Researcher: The target is a bacterial type II toxin-antitoxin system toxin of the RelE/ParE family: MENNAPFEVEILPAAQKDLKVLKPHEAQAIRAVLKLENDPMLGHVLQGSLRGVRALEFNLKGGGTYRAVDTIPGSDRVCVVFLVGPHENIYQTAERRWTALRKRL

The starting nanobody, numbered sequentially along its chain, is: DVQLVESGGGLVQPGGSLRLSCAASESIPNIRLLAWYRQGPGEQRELVAVIFSTGTTAYADSVKGRFTISRDNAKNMVYLLMSNLRPEDTAVYYCNRGLRPPWGQGTQVTVSS

The predicted pose of the binder on its target:
Amino acid sequence: MENNAPFEVEILPAAQKDLKVLKPHEAQAIRAVLKLENDPMLGHVLQGSLRGVRALEFNLKGGGTYRAVDTIPGSDRVCVVFLVGPHENIYQTAERRWTALRKRL
Amino acid sequence: DVQLVESGGGLVQPGGSLRLSCAASESIPNIRLLAWYRQGPGEQRELVAVIFSTGTTAYADSVKGRFTISRDNAKNMVYLLMSNLRPEDTAVYYCNRGLRPPWGQGTQVTVSS
Repeated sequence: MENNAPFEVEILPAAQKDLKVLKPHEAQAIRAVLKLENDPMLGHVLQGSLRGVRALEFNLKGGGTYRAVDTIPGSDRVCVVFLVGPHENIYQTAERRWTALRKRL
Repeated sequence: DVQLVESGGGLVQPGGSLRLSCAASESIPNIRLLAWYRQGPGEQRELVAVIFSTGTTAYADSVKGRFTISRDNAKNMVYLLMSNLRPEDTAVYYCNRGLRPPWGQGTQVTVSS
């Protein structure tokens, strides 16, 4: 068993929709999010109601600053991305989605 | 592990069309994300098109309106239909699930008069 194998990144349907509205920057955003395969701890740990969640900040050339909000459930080597959006006002949406998601984890 | 094999490349004139194929060793509905990448001479590999298990697609700005990614679940195939090809589209094209190694051999597309 190789402990240094890449993680799998799962982009949930809600986050897929988030990426779709980032026109024309979808490909840049997806590539940024896929960096989590090799470094799933890359994002910043969040606190409070978002305990257990990370946010990865990235810039889109020509499009501004964005965050991918993710969590790593258990030991399955999967990083689950459940929100992508501009860094302003993202945490209220993150709280709502995390509340629903954590019940399934 | 999923094995992904690219094919369908070739030499084509500007304005022409090609369909690239990616054959998967296991059922595509179980694969969360499949994507086409390309790498031109001396360039970094770039994401060209993505299709998620939901059917949602996304494209690099440079190919929007000209390229279409699709899948055929019955055949475990993913396709990239390329139309109105330009010399700038010349590259080795790769199919992969995310950015994880190993990469396949790719399929060469050359657009030249």

Modeller: All structures and effects here come from a prediction model and may not reflect real binding.

Researcher: The first candidate has T54Q and A58Y in CDR2 and G98Y in CDR3. T54 hydrogen-bonds to target Q16, A58 rests against target E26, and G98 grazes target L34 and E37. Does it hold on as well as before?

Modeller: No, it is predicted to hold far less well, with no reliable pose. Three enlarged residues may crowd the interface.

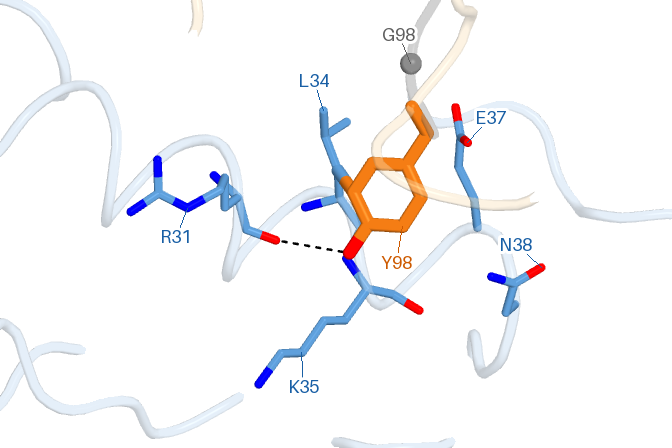
Binder change G98Y near target L34 and E37, with the old side chain gray, the new one orange and target residues blue. In every panel, a dashed line is a polar contact in that particular model; the text counts only contacts that most of the models share.

Researcher: Are F52L, T57Q and L99Q a gain or a loss? F52 contacts target I11, Q16 and I30, and L99 target R31 and L34. The backbones at 57 and 99 hydrogen-bond to target K20 and E37, respectively.

Modeller: A large predicted loss. The pose shifts, L52 keeps only target Q16, and Q99 only its backbone bond. The bond to target K20 goes, as does binder K64's salt bridge to target E26. Reduced hydrophobic packing may contribute.

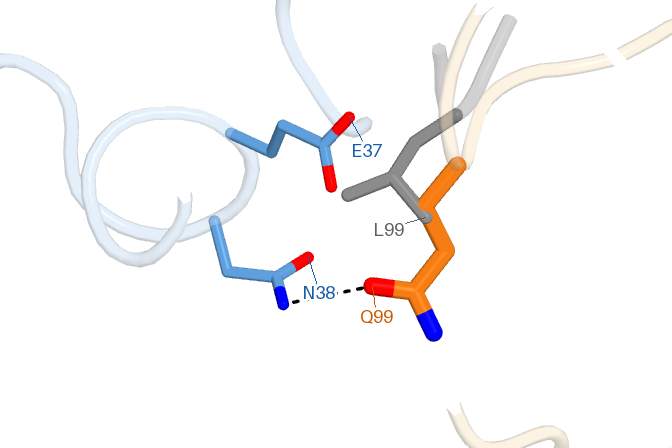
L99Q near target E37 and N38, with the old binder laid onto the new pose.

Researcher: Do F52K and T54N, both at residues touching target Q16, make the binder stickier?

Modeller: No, far less sticky in the model, which finds no dependable pose. A charge beside target I11 and I30 could be costly, though neither change is isolated.

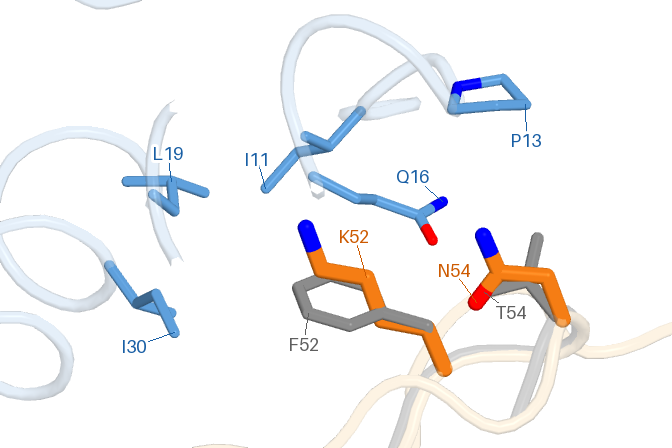
F52K and T54N overlaid on the earlier pose, near target I11, Q16 and I30.

Researcher: What happens with R32Y and T57E? R32, in CDR1, forms salt bridges with target E8 and E10, and T57 bonds to target K20.

Modeller: Predicted binding stays about level, so the parent sequence stands. Y32 lies against both glutamates, perhaps offsetting the lost bridges. E57 keeps its bond, which needs only backbone.

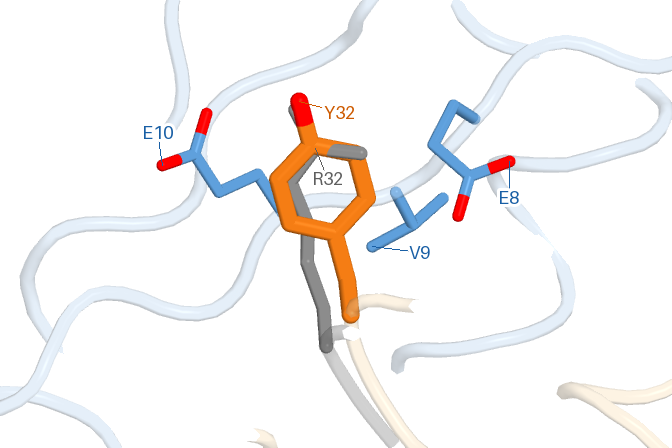
R32Y beside target E8, V9 and E10.

Researcher: Does the binder hold as well with F52N, R97K and L99Q? F52 and L99 supply hydrophobic contacts, while R97 only brushes target E37.

Modeller: No, it is expected to hold far less well, and its placement is uncertain. Making both hydrophobic residues polar may remove too much packing.

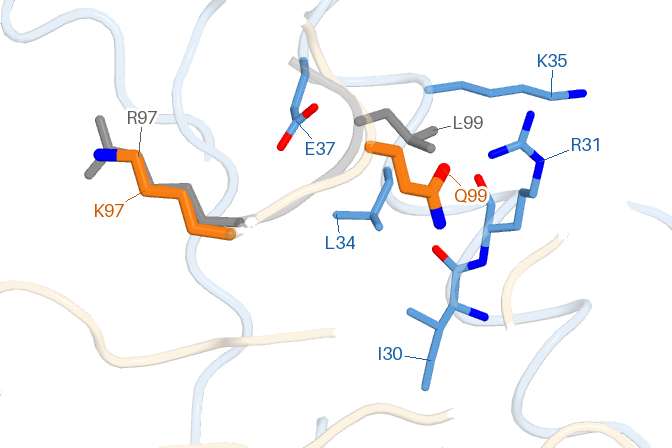
L99Q and R97K overlaid on the earlier pose, near target R31, L34 and E37.

Researcher: Is L99W alone, replacing the leucine against target R31 and L34, a gain or a loss?

Modeller: A large computed loss, without a trustworthy pose. Tryptophan is probably too bulky to sit against this target helix.

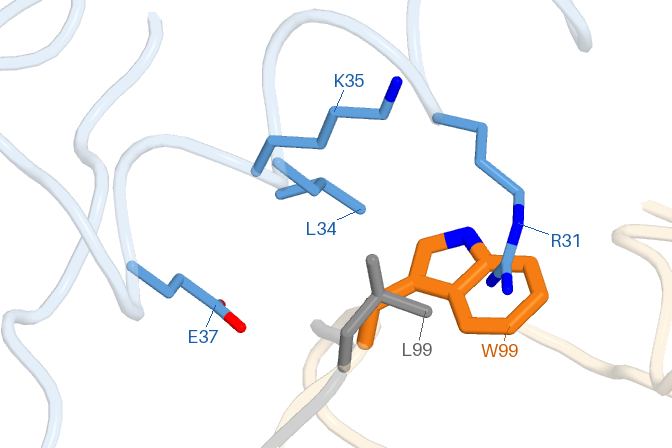
L99W overlaid on the earlier pose, near target R31, L34 and E37.

Researcher: Do V50I, L99F and R100K make it stickier? V50 touches target I30, L99 target R31 and L34, and R100 target P6 and E37.

Modeller: No, it is predicted to be much less sticky, with no settled pose. Another ring at 99 fits the crowding idea, but the other changes could contribute.

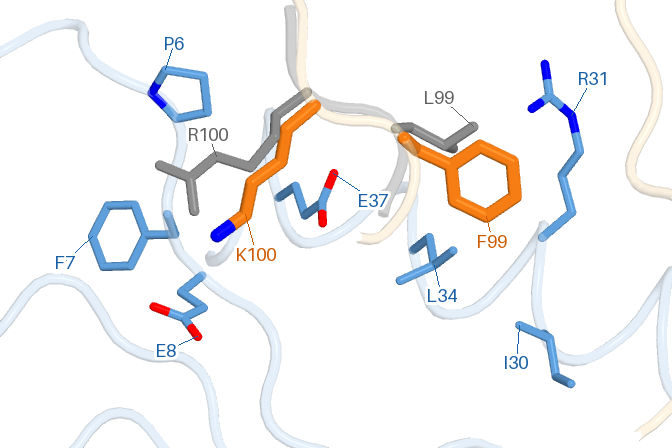
L99F and R100K overlaid on the earlier pose, near target P6, L34 and E37.

Researcher: What happens with A58S, where the alanine rests against target E26?

Modeller: Predicted binding improves, and this becomes the parent sequence. S58 keeps the contact and hydrogen-bonds to E26, so the likely benefit is a donor for the carboxylate with little added bulk. Nearby, binder F52 loses touch with target I30.

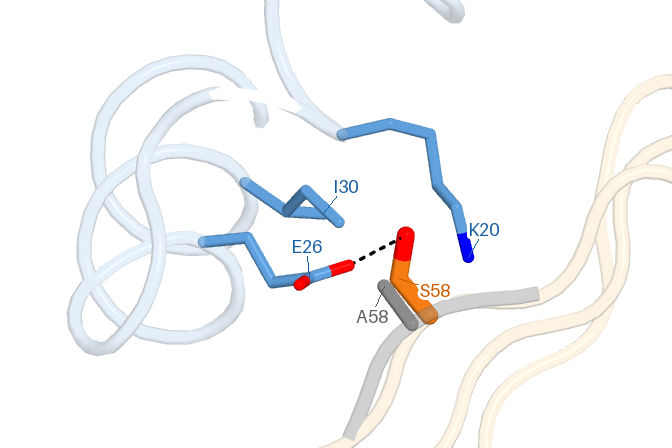
A58S beside target K20, E26 and I30.

Researcher: Does it hold as well with G98W, at the glycine skimming target L34 and E37?

Modeller: No, far less well in the prediction, with no credible pose. The loop may need glycine's small size or its backbone freedom.

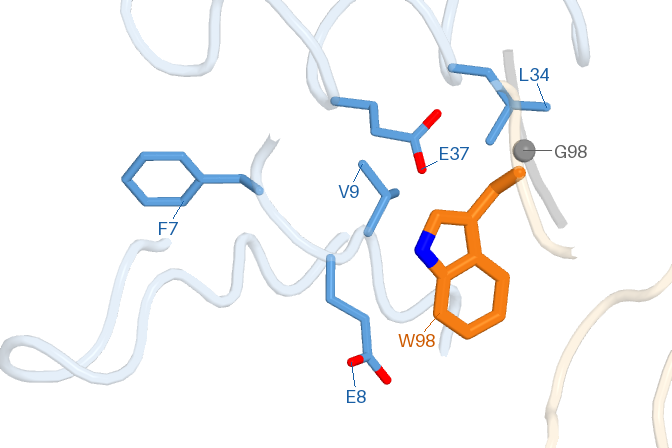
G98W near target V9, L34 and E37.

Researcher: Are R32K and L99S a gain or a loss? R32 bridges to target E8 and E10. L99 contacts target R31 and L34, with backbone bonds to target E37 and N38.

Modeller: A predicted gain, and both enter the parent sequence. K32 keeps the E10 bridge, and S99 keeps L34 and the E37 bond. Binder Y37 and V50 gain contacts with target R31 and I30, respectively. A smaller residue at 99 may let the helix settle closer, but the credit can't be divided.

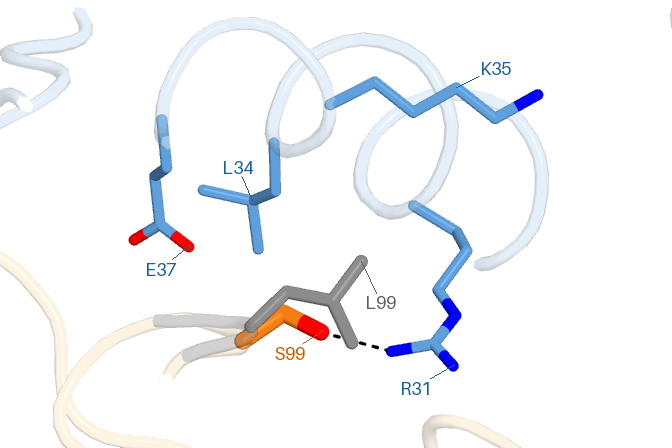
L99S beside target R31, L34 and E37.

Researcher: Do K32Y and G98W make it stickier? K32 pairs with target E10, and G98 grazes target L34 and E37.

Modeller: No, much less sticky by prediction, and the pose is unresolved. G98W is the likelier cause, since it does this alone, whereas Y32 is tolerated alongside T57E.

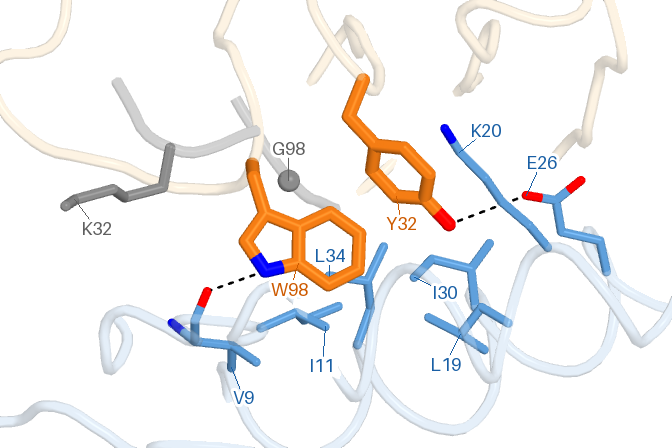
G98W and K32Y, with target V9, I11, I30 and L34.

Researcher: What happens with S58V and G98W? S58 hydrogen-bonds to target E26, and G98 lies just by target L34 and E37.

Modeller: Modelled binding deteriorates sharply, leaving no reliable pose. Valine cannot make serine's hydrogen bond, but G98W could explain the drop by itself.

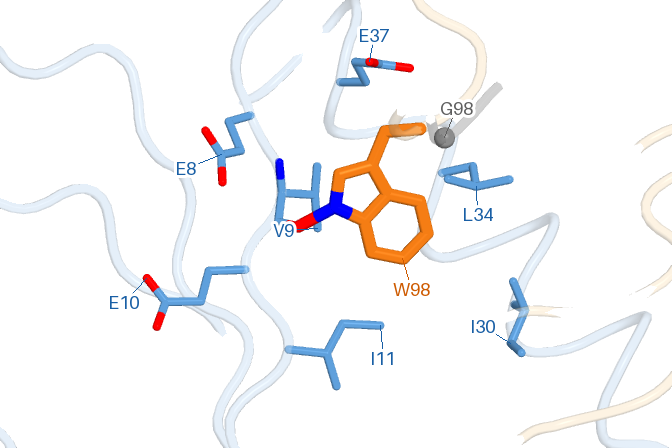
G98W near target V9, L34 and E37.

Researcher: Does it hold as well with K32H and V50Y? K32 bridges to target E10, and V50 sits against target I30.

Modeller: No, it is expected to hold far less well, with no clear placement. Tyrosine may not fit where valine meets the helix, though the change at 32 could also matter.

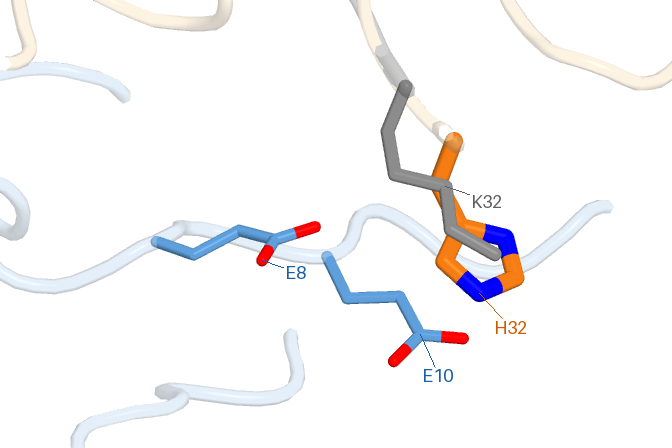
K32H beside target E8 and E10.

Researcher: Are K32H and R97K a gain or a loss? K32 and R97 currently form salt bridges with target E10 and E8, respectively.

Modeller: A wash in the model, so neither is kept. H32 touches target E10 and I11 and bonds to I11's backbone, while K97 has no lasting contact. Binder S99 gains a hydrogen bond to target E37, so new bonds may offset the lost bridges. This points to V50Y as the previous candidate's problem.

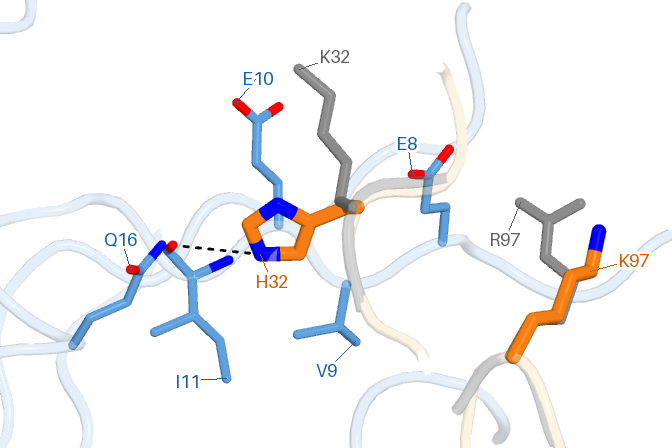
K32H and R97K near target E8, E10 and I11.

Researcher: Do P29A, T54N and T56G make it stickier? P29, in CDR1, has no stable target contact, and both threonines now hydrogen-bond to target Q16.

Modeller: Yes, it is predicted to be stickier, and all three join the parent sequence. N54 keeps a bond to Q16, G56 hardly reaches it, and A29 makes no steady contact. Binder S99 adds a hydrogen bond to target E37. The contacts don't clearly explain the gain; the loops may simply sit more comfortably.

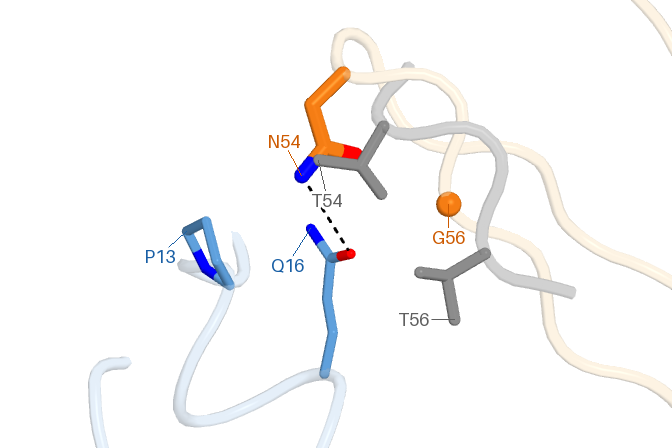
T54N and T56G beside target P13 and Q16.

Researcher: What happens with F52M, replacing the ring against target I11 and Q16?

Modeller: Computed binding stays about level, and F52 remains. Methionine keeps both contacts, suggesting that a long hydrophobic side chain can stand in for the ring.

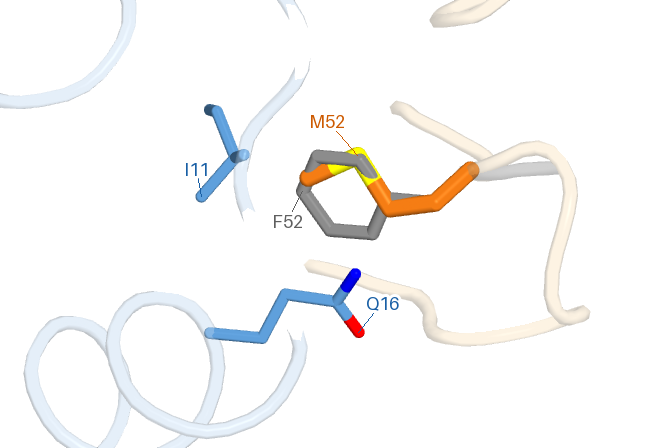
F52M beside target I11 and Q16.

Researcher: Does it hold as well with L33G, N54G and G98N? L33 lightly touches target I11, I30 and L34, N54 bonds to target Q16, and G98 skims target L34 and E37.

Modeller: No, far less well in the model, with no dependable pose. Removing two side chains and adding one at 98 could each contribute.

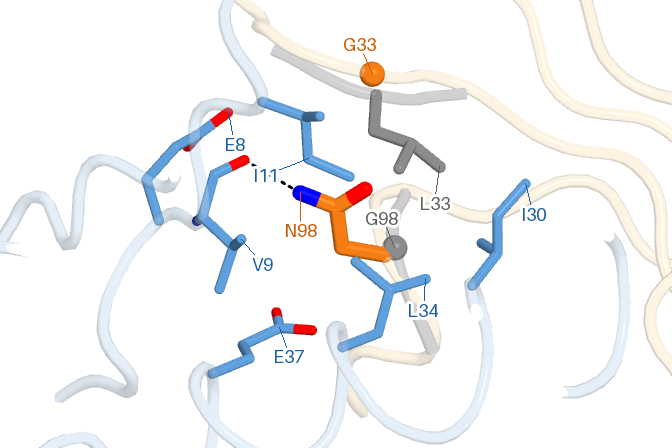
G98N and L33G near target I11, I30, L34 and E37.

Researcher: Is G98Y alone, again beside target L34 and E37, a gain or a loss?

Modeller: A large predicted loss, with the pose undetermined. Like tryptophan, tyrosine probably lacks room or disturbs the loop's shape.

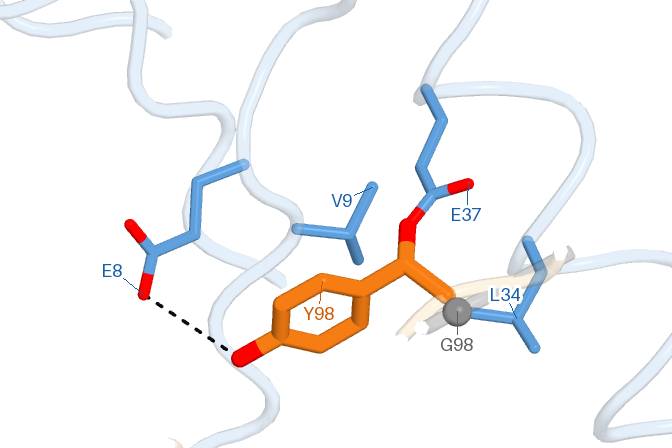
G98Y near target V9, L34 and E37.

Researcher: Do G56D, Y59W and G98R make it stickier? These positions make only glancing contacts: 56 with target Q16, 59 with target E26, and 98 with target L34 and E37.

Modeller: No, it is predicted to be far less sticky. D56 gains a salt bridge with target K20, R98 contacts target P6 and E37, and W59 remains peripheral. Binder K64 loses its bridge to target E26. That loss or replacing G98 may outweigh the new contacts.

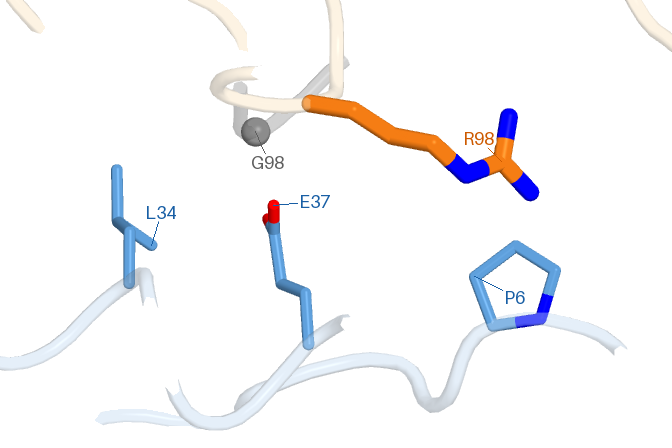
G98R beside target P6, L34 and E37.

Researcher: Which design is best overall?

Modeller: The one carrying P29A, R32K, T54N, T56G, A58S and L99S. It has a confidently modelled interface and is predicted to bind far better than the start: DVQLVESGGGLVQPGGSLRLSCAASESIANIKLLAWYRQGPGEQRELVAVIFSNGGTSYADSVKGRFTISRDNAKNMVYLLMSNLRPEDTAVYYCNRGSRPPWGQGTQVTVSS

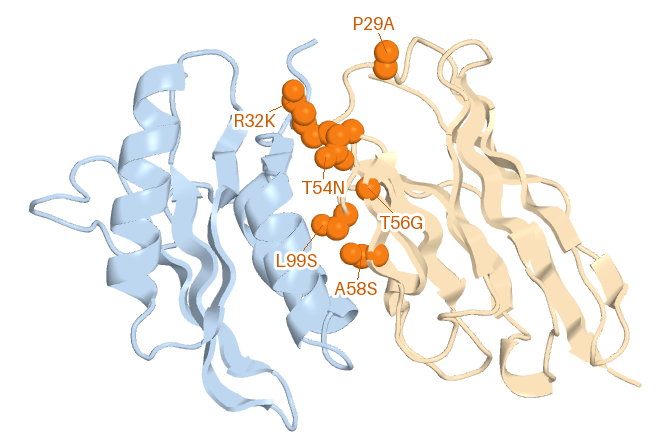
The whole final complex, with the target pale blue, the binder pale orange and side chains that differ from the start as orange spheres.

Researcher: What does this target want from a binder?

Modeller: The predictions favor hydrophobic contacts flanked by compact polar residues. Binder L47 and V50 cover target I30, while position 52 meets target I11 and Q16 with phenylalanine or methionine. Small hydrogen-bonding side chains suit the polar sites: binder N54 for target Q16, S58 for E26 and S99 for E37. Binder 57 reaches target K20 through its backbone.

Positive binder residues complement the target's glutamates, with K32 at E10, R97 at E8 and K64 at E26, although the bridges from 32 and 97 appear replaceable.

Above all, the predictions favor keeping glycine at 98, where every candidate with a replacement fares far worse. They also disfavor tryptophan at 99. Less certainly, because these changes only appear in combinations, they argue against phenylalanine or glutamine at 99, tyrosine at 50, and leucine or polar residues at 52.